# Shaping an antibody Fv against a Paenibacillus DUF3892 protein

The surface covered by this antibody Fv lay on a DUF3892 domain-containing protein from Paenibacillus. It comprised a helix bearing tyrosines, a glutamate and small nonpolar side chains, together with neighboring strands and loops rich in arginine.

Target sequence: MDANRVIAVRVGPPETAEHHITHFKMESRAEMTQYEMIVYVQATPKTYYTYAGEKKTYLEIGRTVERVPYVRTHSDSTPDNNLLNLPRF

Starting Fv: VH: QVQLVQSGAEVKKPGASVKVSCKASGYTFTDHTLNWMRQAPGQGLEWMGWIITRGGLTKYADKFQGRVTFTLDTSISTAYMELSRLRSDDTAVYYCARMDVYTESLIYWGQGTLVTVSS VL: DVVMTQSPLSLPVTLGQPASISCRSSQSLLDSDGESDLHWYLQKPGQSPQLLIYKASNRASGVPDRFSGSGSGTDFTLKISRVEAEDVGVYYCMQSKQGSKTFGQGTKLEIK

Folding the sequences together gives this model.
């Protein structure tokens, strides 16, 4: 059970973008807030990840136009690889 | 407001160890990463490593690997840096600083702790 | 490991004149948002370092607008449009991209 793998998300309204994610569920069953995940992702790049199908995709920091940080997937930002495709919990 | 208060100056002999404390206030201690730096007299800043205060994950700069240990006492919102097998070239001011999530930089610094290593 | 190189290391400046400090990174500091993980600090005599510029070009709160940062990727510049007596100290660039941190050697600014 990998503490670094995200398997599900909780999303707040309007639920249309990755910066609306409020919580992450890890394969280890730990829950992390968006803020906690930001801290870990900033400190340890290329560590936290999810799968899009069979492709491992690392988490990174994105920013809104207001420069508010949030967690997103690193790759080309296509719908196939984003966190919003994960199950809800 | 965010504040980091470090322990007082120390004088040590070569071969000893030193433990510097950094007490945090004004924020939730377990939600952030603390970094440790040092600065030898007349020299530049040198990064020593960080500790994530939730869970205690550490990273040490290669130069200090094996001699430095970061620890926490979360009940008193305090981080510690211990440097062992001291040498005269470990004489420096040691700083703790908190990573700021918004700027992605080290905004909040402690006042520094002078450690003098002399025979 | 990322190497940060500052120039000049010593910068005597006449009061009221502009000053410019260069910082070069051995690796690109560009993030996926097109910003660079490069920050500038001033350490005044006897004080802890203070943040001046974050993410290459953003002034930290309370920093006068005579300070500006520019550059992207590997080459960065800090400019002071009109040097004042309170600007004396050592200026450091720092990278934060790799999870580890690296400071430049420092540039000592003095009024001549």
């Amino acid at each position: 059970m990998d503490a670094n793998r995200v398997i599900a998300v909780r999303v707040g309204p309007p639920e249309t973008a990755e910066h609306h994610i409020t919580h992450f569920k890890m394969e280890s069953r730990a829950e992390m807030t968006q803020y906690e995940m930001i801290v870990y992702v900033q400190a340890t790049p290329k560590t936290y990840y999810t799968y899009a199908g069979e492709k491992k995709t690392y988490l990174e920091i994105g920013r809104t136009v207001e420069r508010v940080p949030y967690v997103r997937t690193h790759s080309d930002s296509t719908p196939d690889n984003n966190l919003l495709n994960l199950p809800r919990f | 407001q965010v504040q980091l208060v470090q322990s007082g100056a120390e004088v040590k002999k070569p071969g000893a160890s030193v433990k510097v404390s950094c007490k945090a206030s004004g924020y939730t201690f377990t939600d952030h990463t603390l970094n440790w730096m040092r600065q030898a007299p007349g020299q530049g800043l040198e990064w020593m490593g960080w500790i994530i205060t939730r869970g205690g994950l550490t990273k040490y700069a290669d130069k200090f690997q094996g001699r430095v240990t970061f620890t926490l006492d979360t009940s008193i919102s305090t981080a510690y840096m211990e440097l062992s097998r001291l040498r005269s070239d470990d004489t420096a001011v040691y700083y703790c600083a908190r990573m700021d999530v918004y700027t992605e930089s080290l905004i909040y610094w402690g006042q520094g702790t002078l450690v003098t290593v002399s025979s | 490991d990322v190497v940060m190189t500052q120039s000049p290391l010593s910068l005597p400046v006449t009061l009221g004149q502009p000053a410019s400090i260069s910082c070069r990174s051995s690796q690109s500091l560009l993030d996926s948002d097109g910003e660079s993980d490069l920050h500038w600090y001033l350490q005044k005599p006897g004080q802890s370092p203070q943040l001046l510029i974050y993410k290459a070009s953003n002034r930290a709160s309370g920093v006068p607008d005579r300070f500006s940062g520019s550059g992207s990727g590997t080459d960065f510049t800090l400019k002071i449009s009109r040097v004042e007596a309170e600007d004396v100290g050592v200026y450091y660039c720092m990278q934060s991209k790799q999870g580890s941190k690296t400071f430049g050697q420092g540039t000592k600014l003095e009024i001549k």

All structures and binding effects described here were computed, not measured. Binder residues are labeled VH or VL and numbered sequentially along each chain, while residues without a chain label belong to the target.

## The helix and the arginines beside it

VL K55→W, in CDR-L2, left predicted binding about the same. The lysine had sat near the like charge of target R63, and tryptophan packed against that arginine instead. VH E104 gained a hydrogen bond to Q42, while VH V101 lost a backbone hydrogen bond to R63. The starting design remained the reference, the best design so far and the parent of the next variant.

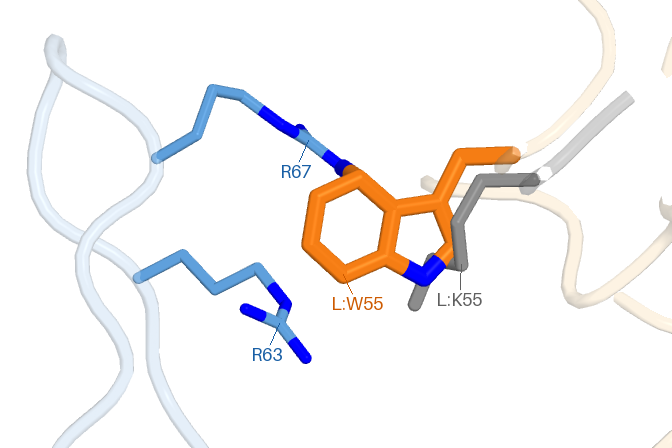
VL K55→W beside target R63 and R67, with the old side chain in gray, the new one in orange and target residues in blue. In every panel, a dashed line is a polar contact in that particular model; some don't hold up in repeat predictions, and the text doesn't count them.

VH I52→E, in CDR-H2, was predicted to weaken binding and was dropped. Isoleucine had rested on Y40 and A43 of the target helix. The variant could not be placed reliably, so its contacts were unknown, but the cost of stripping water from a carboxylate at a largely nonpolar patch offered a plausible explanation.

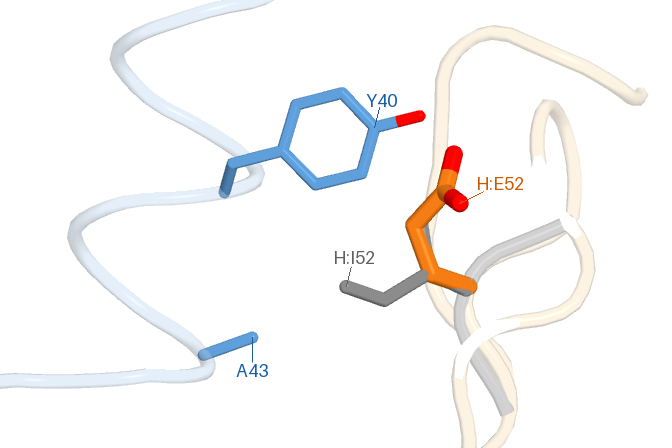
VH I52→E, laid onto the earlier design's pose, with target Y40 and A43.

VH D31→K, in CDR-H1, produced a large predicted gain and became the reference. Aspartate had packed against target Y35 while holding its negative charge close to E36. Lysine kept the packing and added a backbone hydrogen bond to Y35. Relief of charge repulsion probably contributed, outweighing the loss of two contacts with R63: the backbone hydrogen bond from VH V101 and packing by VH E104.

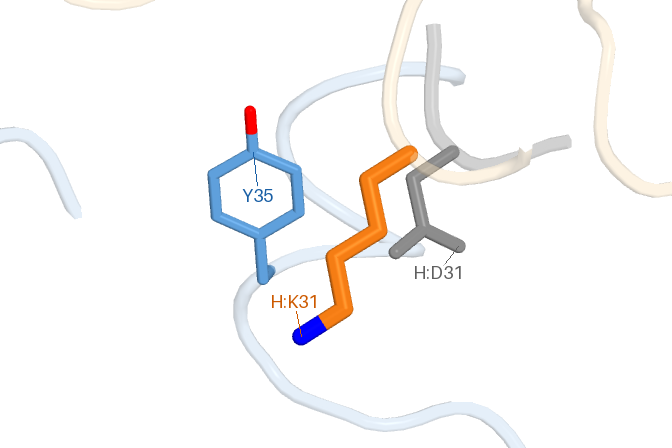
VH D31→K beside target Y35.

VL D33→S, in CDR-L1, was computed to be neutral and was not kept. In the reference, aspartate formed salt bridges with target R63 and R67, whereas serine only grazed I61 and R72. VL E35 picked up a salt bridge to R63, suggesting that a neighboring acid could partly cover the loss.

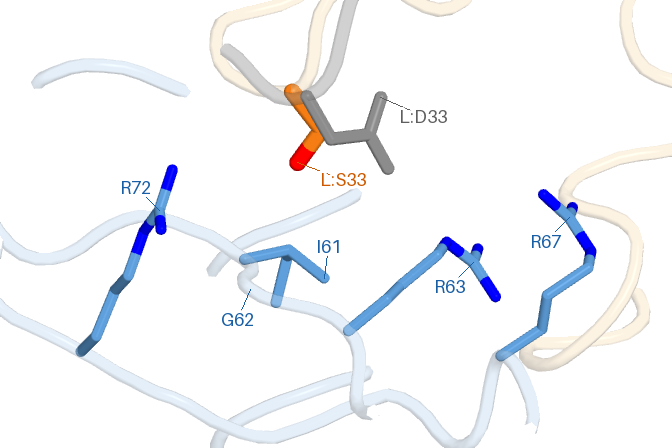
VL D33→S among target I61, G62, R63, R67 and R72.

VH R54→E, in CDR-H2, gave a poorer predicted binder, so arginine stayed. It had packed against target E36 and formed a salt bridge with it. Glutamate preserved a backbone hydrogen bond to Y40 but set two negative charges side by side, the likely source of the penalty. VH K31 took over packing and charge pairing with E36, apparently without making up the difference.

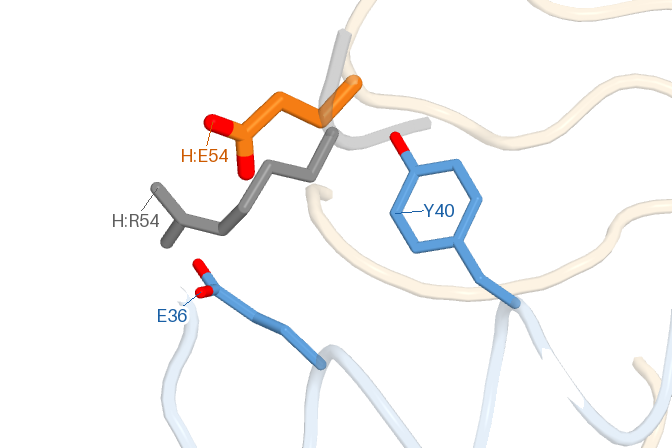
VH R54→E with target E36 and Y40.

## CDR-L3 and the end of the helix

VL G99→S was computed to be favorable and was carried forward. Glycine had made only glancing contact with target Q42, A43 and P45, while serine formed a hydrogen bond to the backbone of A43. Backbone groups at a helix end often lack partners within the helix, which may explain why a small hydroxyl suited this spot.

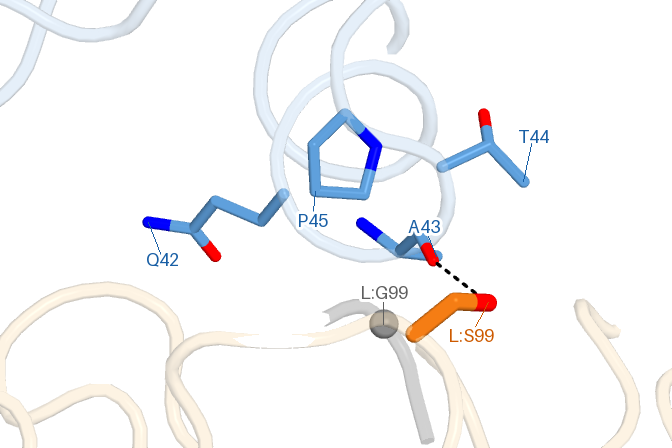
VL G99→S beside target Q42, A43, T44 and P45.

VL K97→L was predicted to strengthen binding and joined the reference. Lysine and leucine alike scarcely reached target P45. Elsewhere, VL S32 gained packing against E60 and lost a hydrogen bond to R72. These contacts did not explain the improvement.

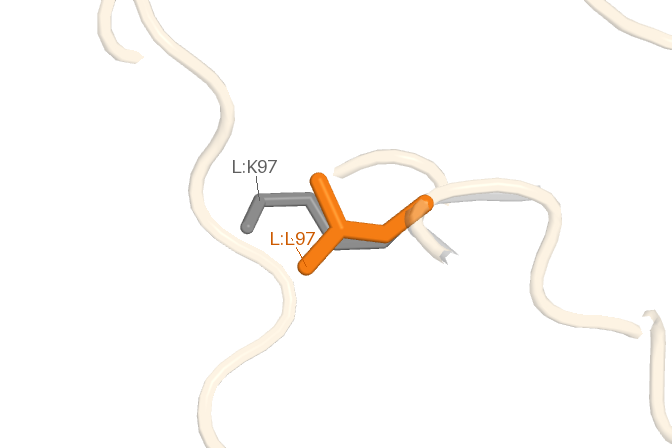
VL K97→L, with no target residue close enough to be drawn.

## Around target Y40, R63 and R67

VH G55→D, in CDR-H2, yielded a better predicted binder, which became the reference. Glycine had only brushed target Y40. Aspartate packed against that tyrosine, hydrogen-bonded to it and formed a salt bridge with R29. VH R54 traded its backbone hydrogen bond to Y40 for packing, VH I52 lost its packing on A43, and VH K31 lost its backbone hydrogen bond to Y35. A short acid serving both an arginine and a tyrosine seemed to be worth those losses.

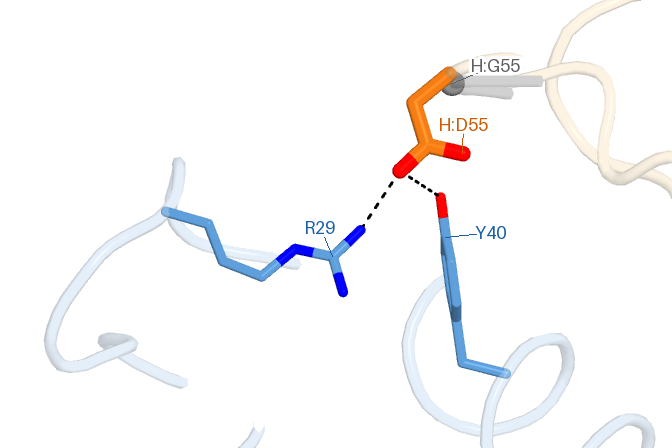
VH G55→D with target R29 and Y40.

VL K55→Q made no appreciable difference to predicted binding, and lysine was retained. Glutamine removed the positive charge near target R63 and hydrogen-bonded to R67. VL D33 lost its salt bridge to R67 while settling against I61 and G62, and VH V101 gained packing on I38. Since neither glutamine nor tryptophan helped, the like charge here probably cost little.

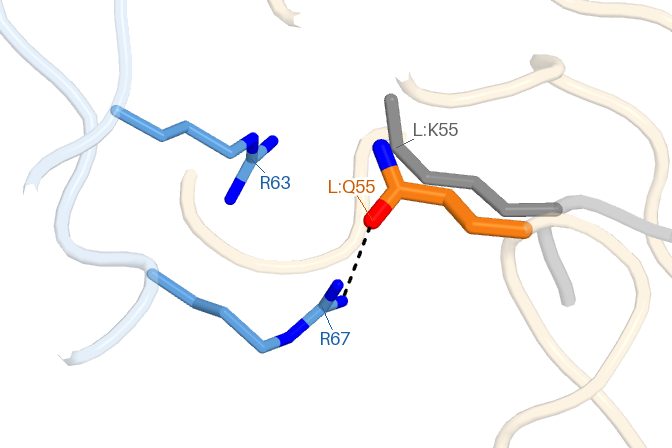
VL K55→Q near target R63 and R67.

With VH I52→L, predicted binding held level and the reference stood. Isoleucine packed against target Y40, and leucine reached both Y40 and A43. VH H32 gained packing on Y35 and VH R54 on M32, but VH L57 lost its packing on Y40. Set beside the glutamate variant, this suggested that nonpolar character mattered more than the exact branching.

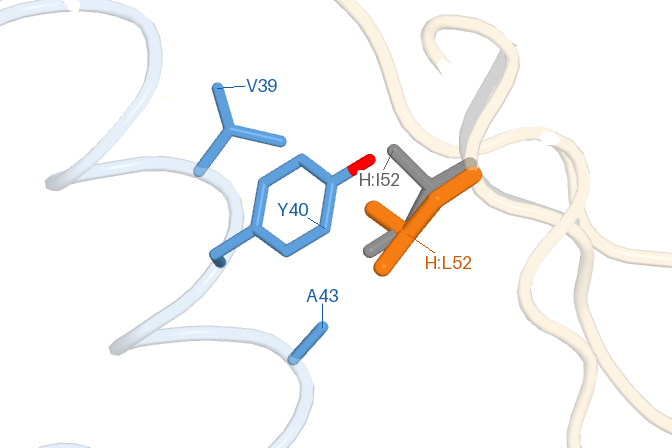
VH I52→L beside target V39, Y40 and A43.

VL E35→W, in CDR-L1, brought neither a predicted gain nor a loss and was set aside. Glutamate had formed salt bridges with target R63 and R67, and tryptophan packed against both, while VL D33 switched its salt bridge from R67 to R63. Aromatic rings can interact well with arginine, so one kind of contact may have replaced another.

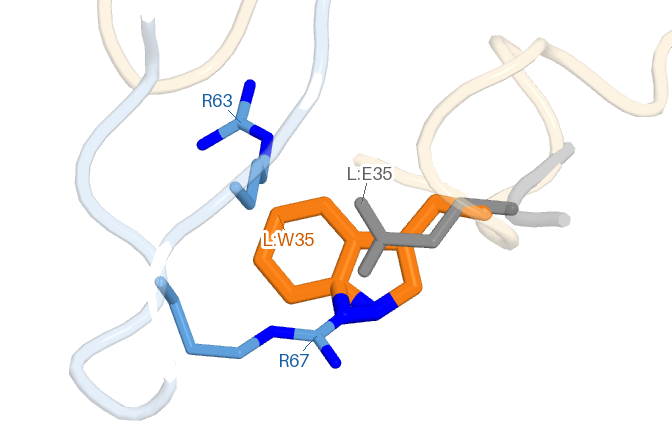
VL E35→W with target R63 and R67.

VL E35→Q was also computed to be neutral and was not adopted. The uncharged amide gave up both salt bridges and made only faint contact with target R67, while VL D33 gained a bridge to R63. Neither charge nor bulk thus appeared essential here, perhaps because the neighboring aspartate compensated in both variants.

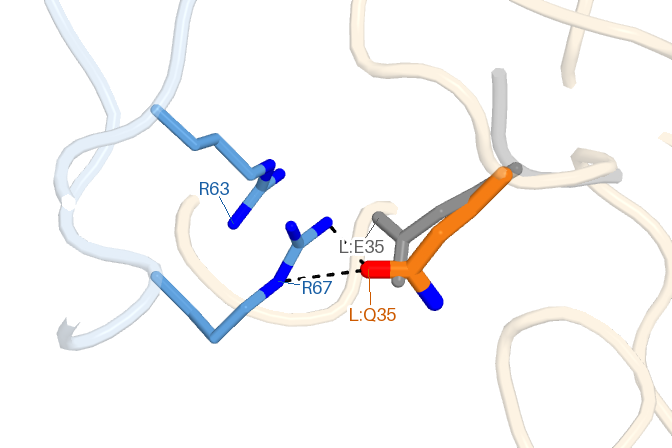
VL E35→Q near target R63 and R67.

VH L57→M, in CDR-H2, gave an equivalent predicted binder, so leucine stayed. Both side chains lay against target Y40, and the more flexible methionine apparently offered the ring much the same nonpolar surface.

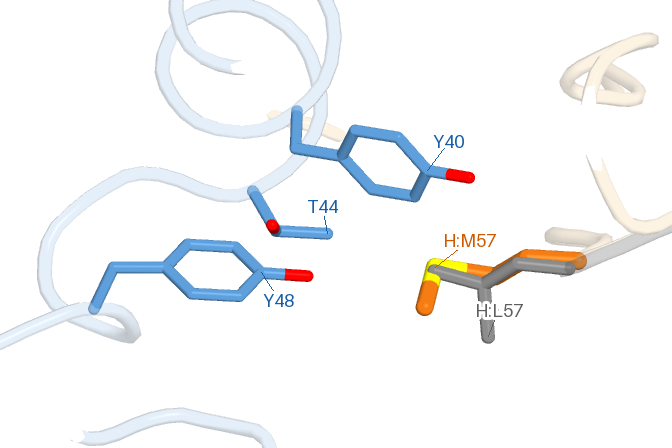
VH L57→M among target Y40, T44 and Y48.

## The VH loops along the helix

VH V101→S, in CDR-H3, was computed to be unfavorable and was discarded. Valine had packed against target Y35 and made a backbone hydrogen bond to Q42. Serine kept that bond and also hydrogen-bonded to Q42 through its side chain, but lost the packing. Nonpolar contact with the tyrosine was probably worth more than a polar bond that had to compete with water.

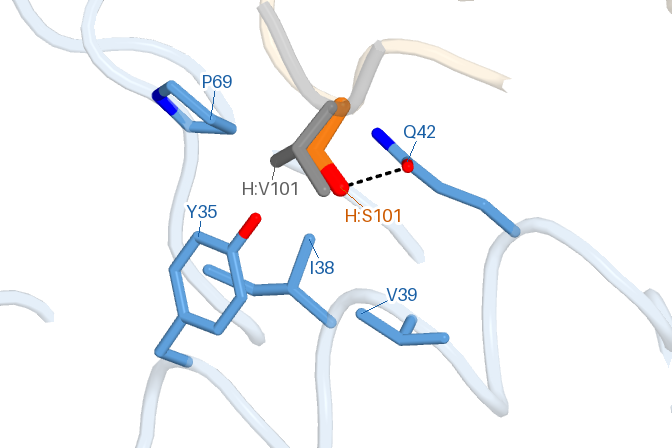
VH V101→S with target Y35, I38, V39, Q42 and P69.

VH E104→R, also in CDR-H3, left predicted binding essentially unchanged and was not carried forward. Glutamate had packed against target Q42 and formed a salt bridge with R63. Arginine lost the bridge, kept the packing and hydrogen-bonded to the backbone of Q42. VL D33 moved its salt bridge from R67 to R63, and VH K31 regained its backbone hydrogen bond to Y35. Together these shifts may have offset the charge reversal.

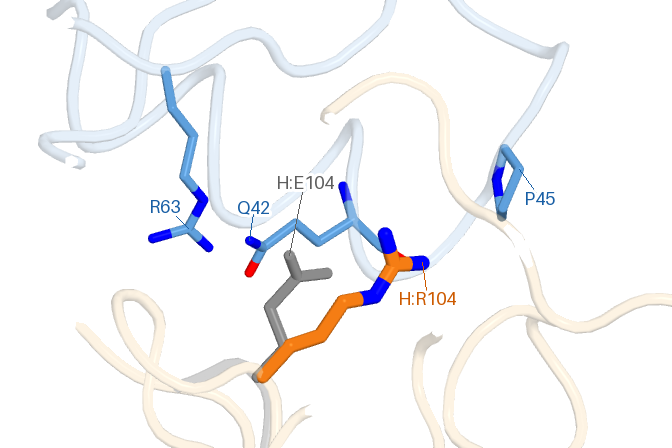
VH E104→R beside target Q42, P45 and R63.

VH E104→N was predicted to bind about as well as the reference, which was kept. Asparagine still rested against target Q42 without the salt bridge to R63, and VH V101 gained packing on I38. Acidic, basic and neutral side chains had all fared alike, implying that charge mattered little at this position.

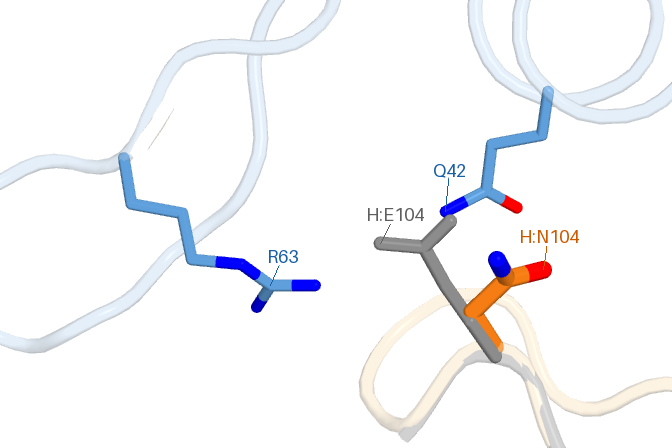
VH E104→N with target Q42 and R63.

VH D55→Y, in CDR-H2, caused a large predicted loss and was rejected. It removed the aspartate that had paired with target R29 and had both packed against and hydrogen-bonded to Y40. No dependable pose emerged for the variant, so the cause was uncertain. Because the position had earlier accommodated glycine, the bulk of the ring may have added to the cost of losing the charge.

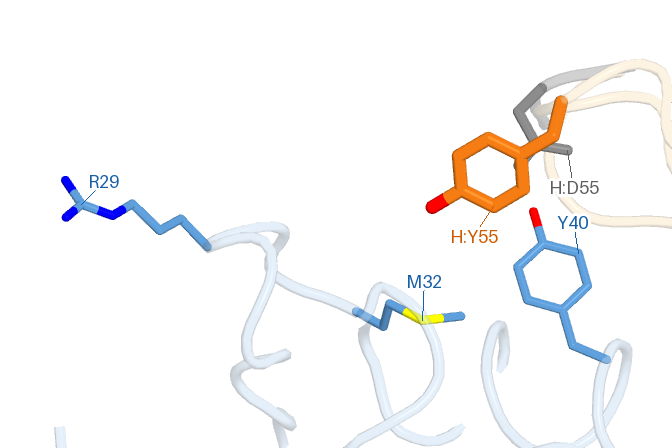
VH D55→Y near target R29, M32 and Y40.

## The whole interface

The best design overall carried VH D31→K, VH G55→D, VL K97→L and VL G99→S. It was a far better predicted binder than the starting Fv, and its interface was modelled with confidence.

Final Fv: VH: QVQLVQSGAEVKKPGASVKVSCKASGYTFTKHTLNWMRQAPGQGLEWMGWIITRDGLTKYADKFQGRVTFTLDTSISTAYMELSRLRSDDTAVYYCARMDVYTESLIYWGQGTLVTVSS VL: DVVMTQSPLSLPVTLGQPASISCRSSQSLLDSDGESDLHWYLQKPGQSPQLLIYKASNRASGVPDRFSGSGSGTDFTLKISRVEAEDVGVYYCMQSLQSSKTFGQGTKLEIK

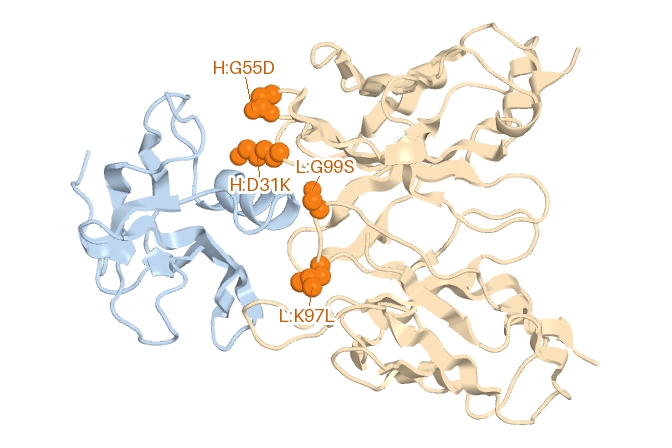
The whole final complex, with the target in pale blue, the binder in pale orange and the side chains that differ from the start as orange spheres.

The predictions were largely indifferent to the single mutations tried around target R63 and R67, at VL 33, VL 35, VL 55 and VH 104, even when salt bridges were lost. The positions that appeared to carry the interface faced the target helix and its flanking loops. There the predictions favored lysine at VH 31 against Y35, arginine at VH 54 opposite E36, and aspartate at VH 55 between R29 and Y40. They also favored aliphatic side chains at VH 52 and VH 101 against the tyrosines, a small hydrogen-bond donor at VL 99 and, for unclear reasons, leucine over lysine at VL 97. They disfavored acids at VH 31, VH 52 and VH 54, a small polar side chain at VH 101, and a bulky aromatic ring at VH 55.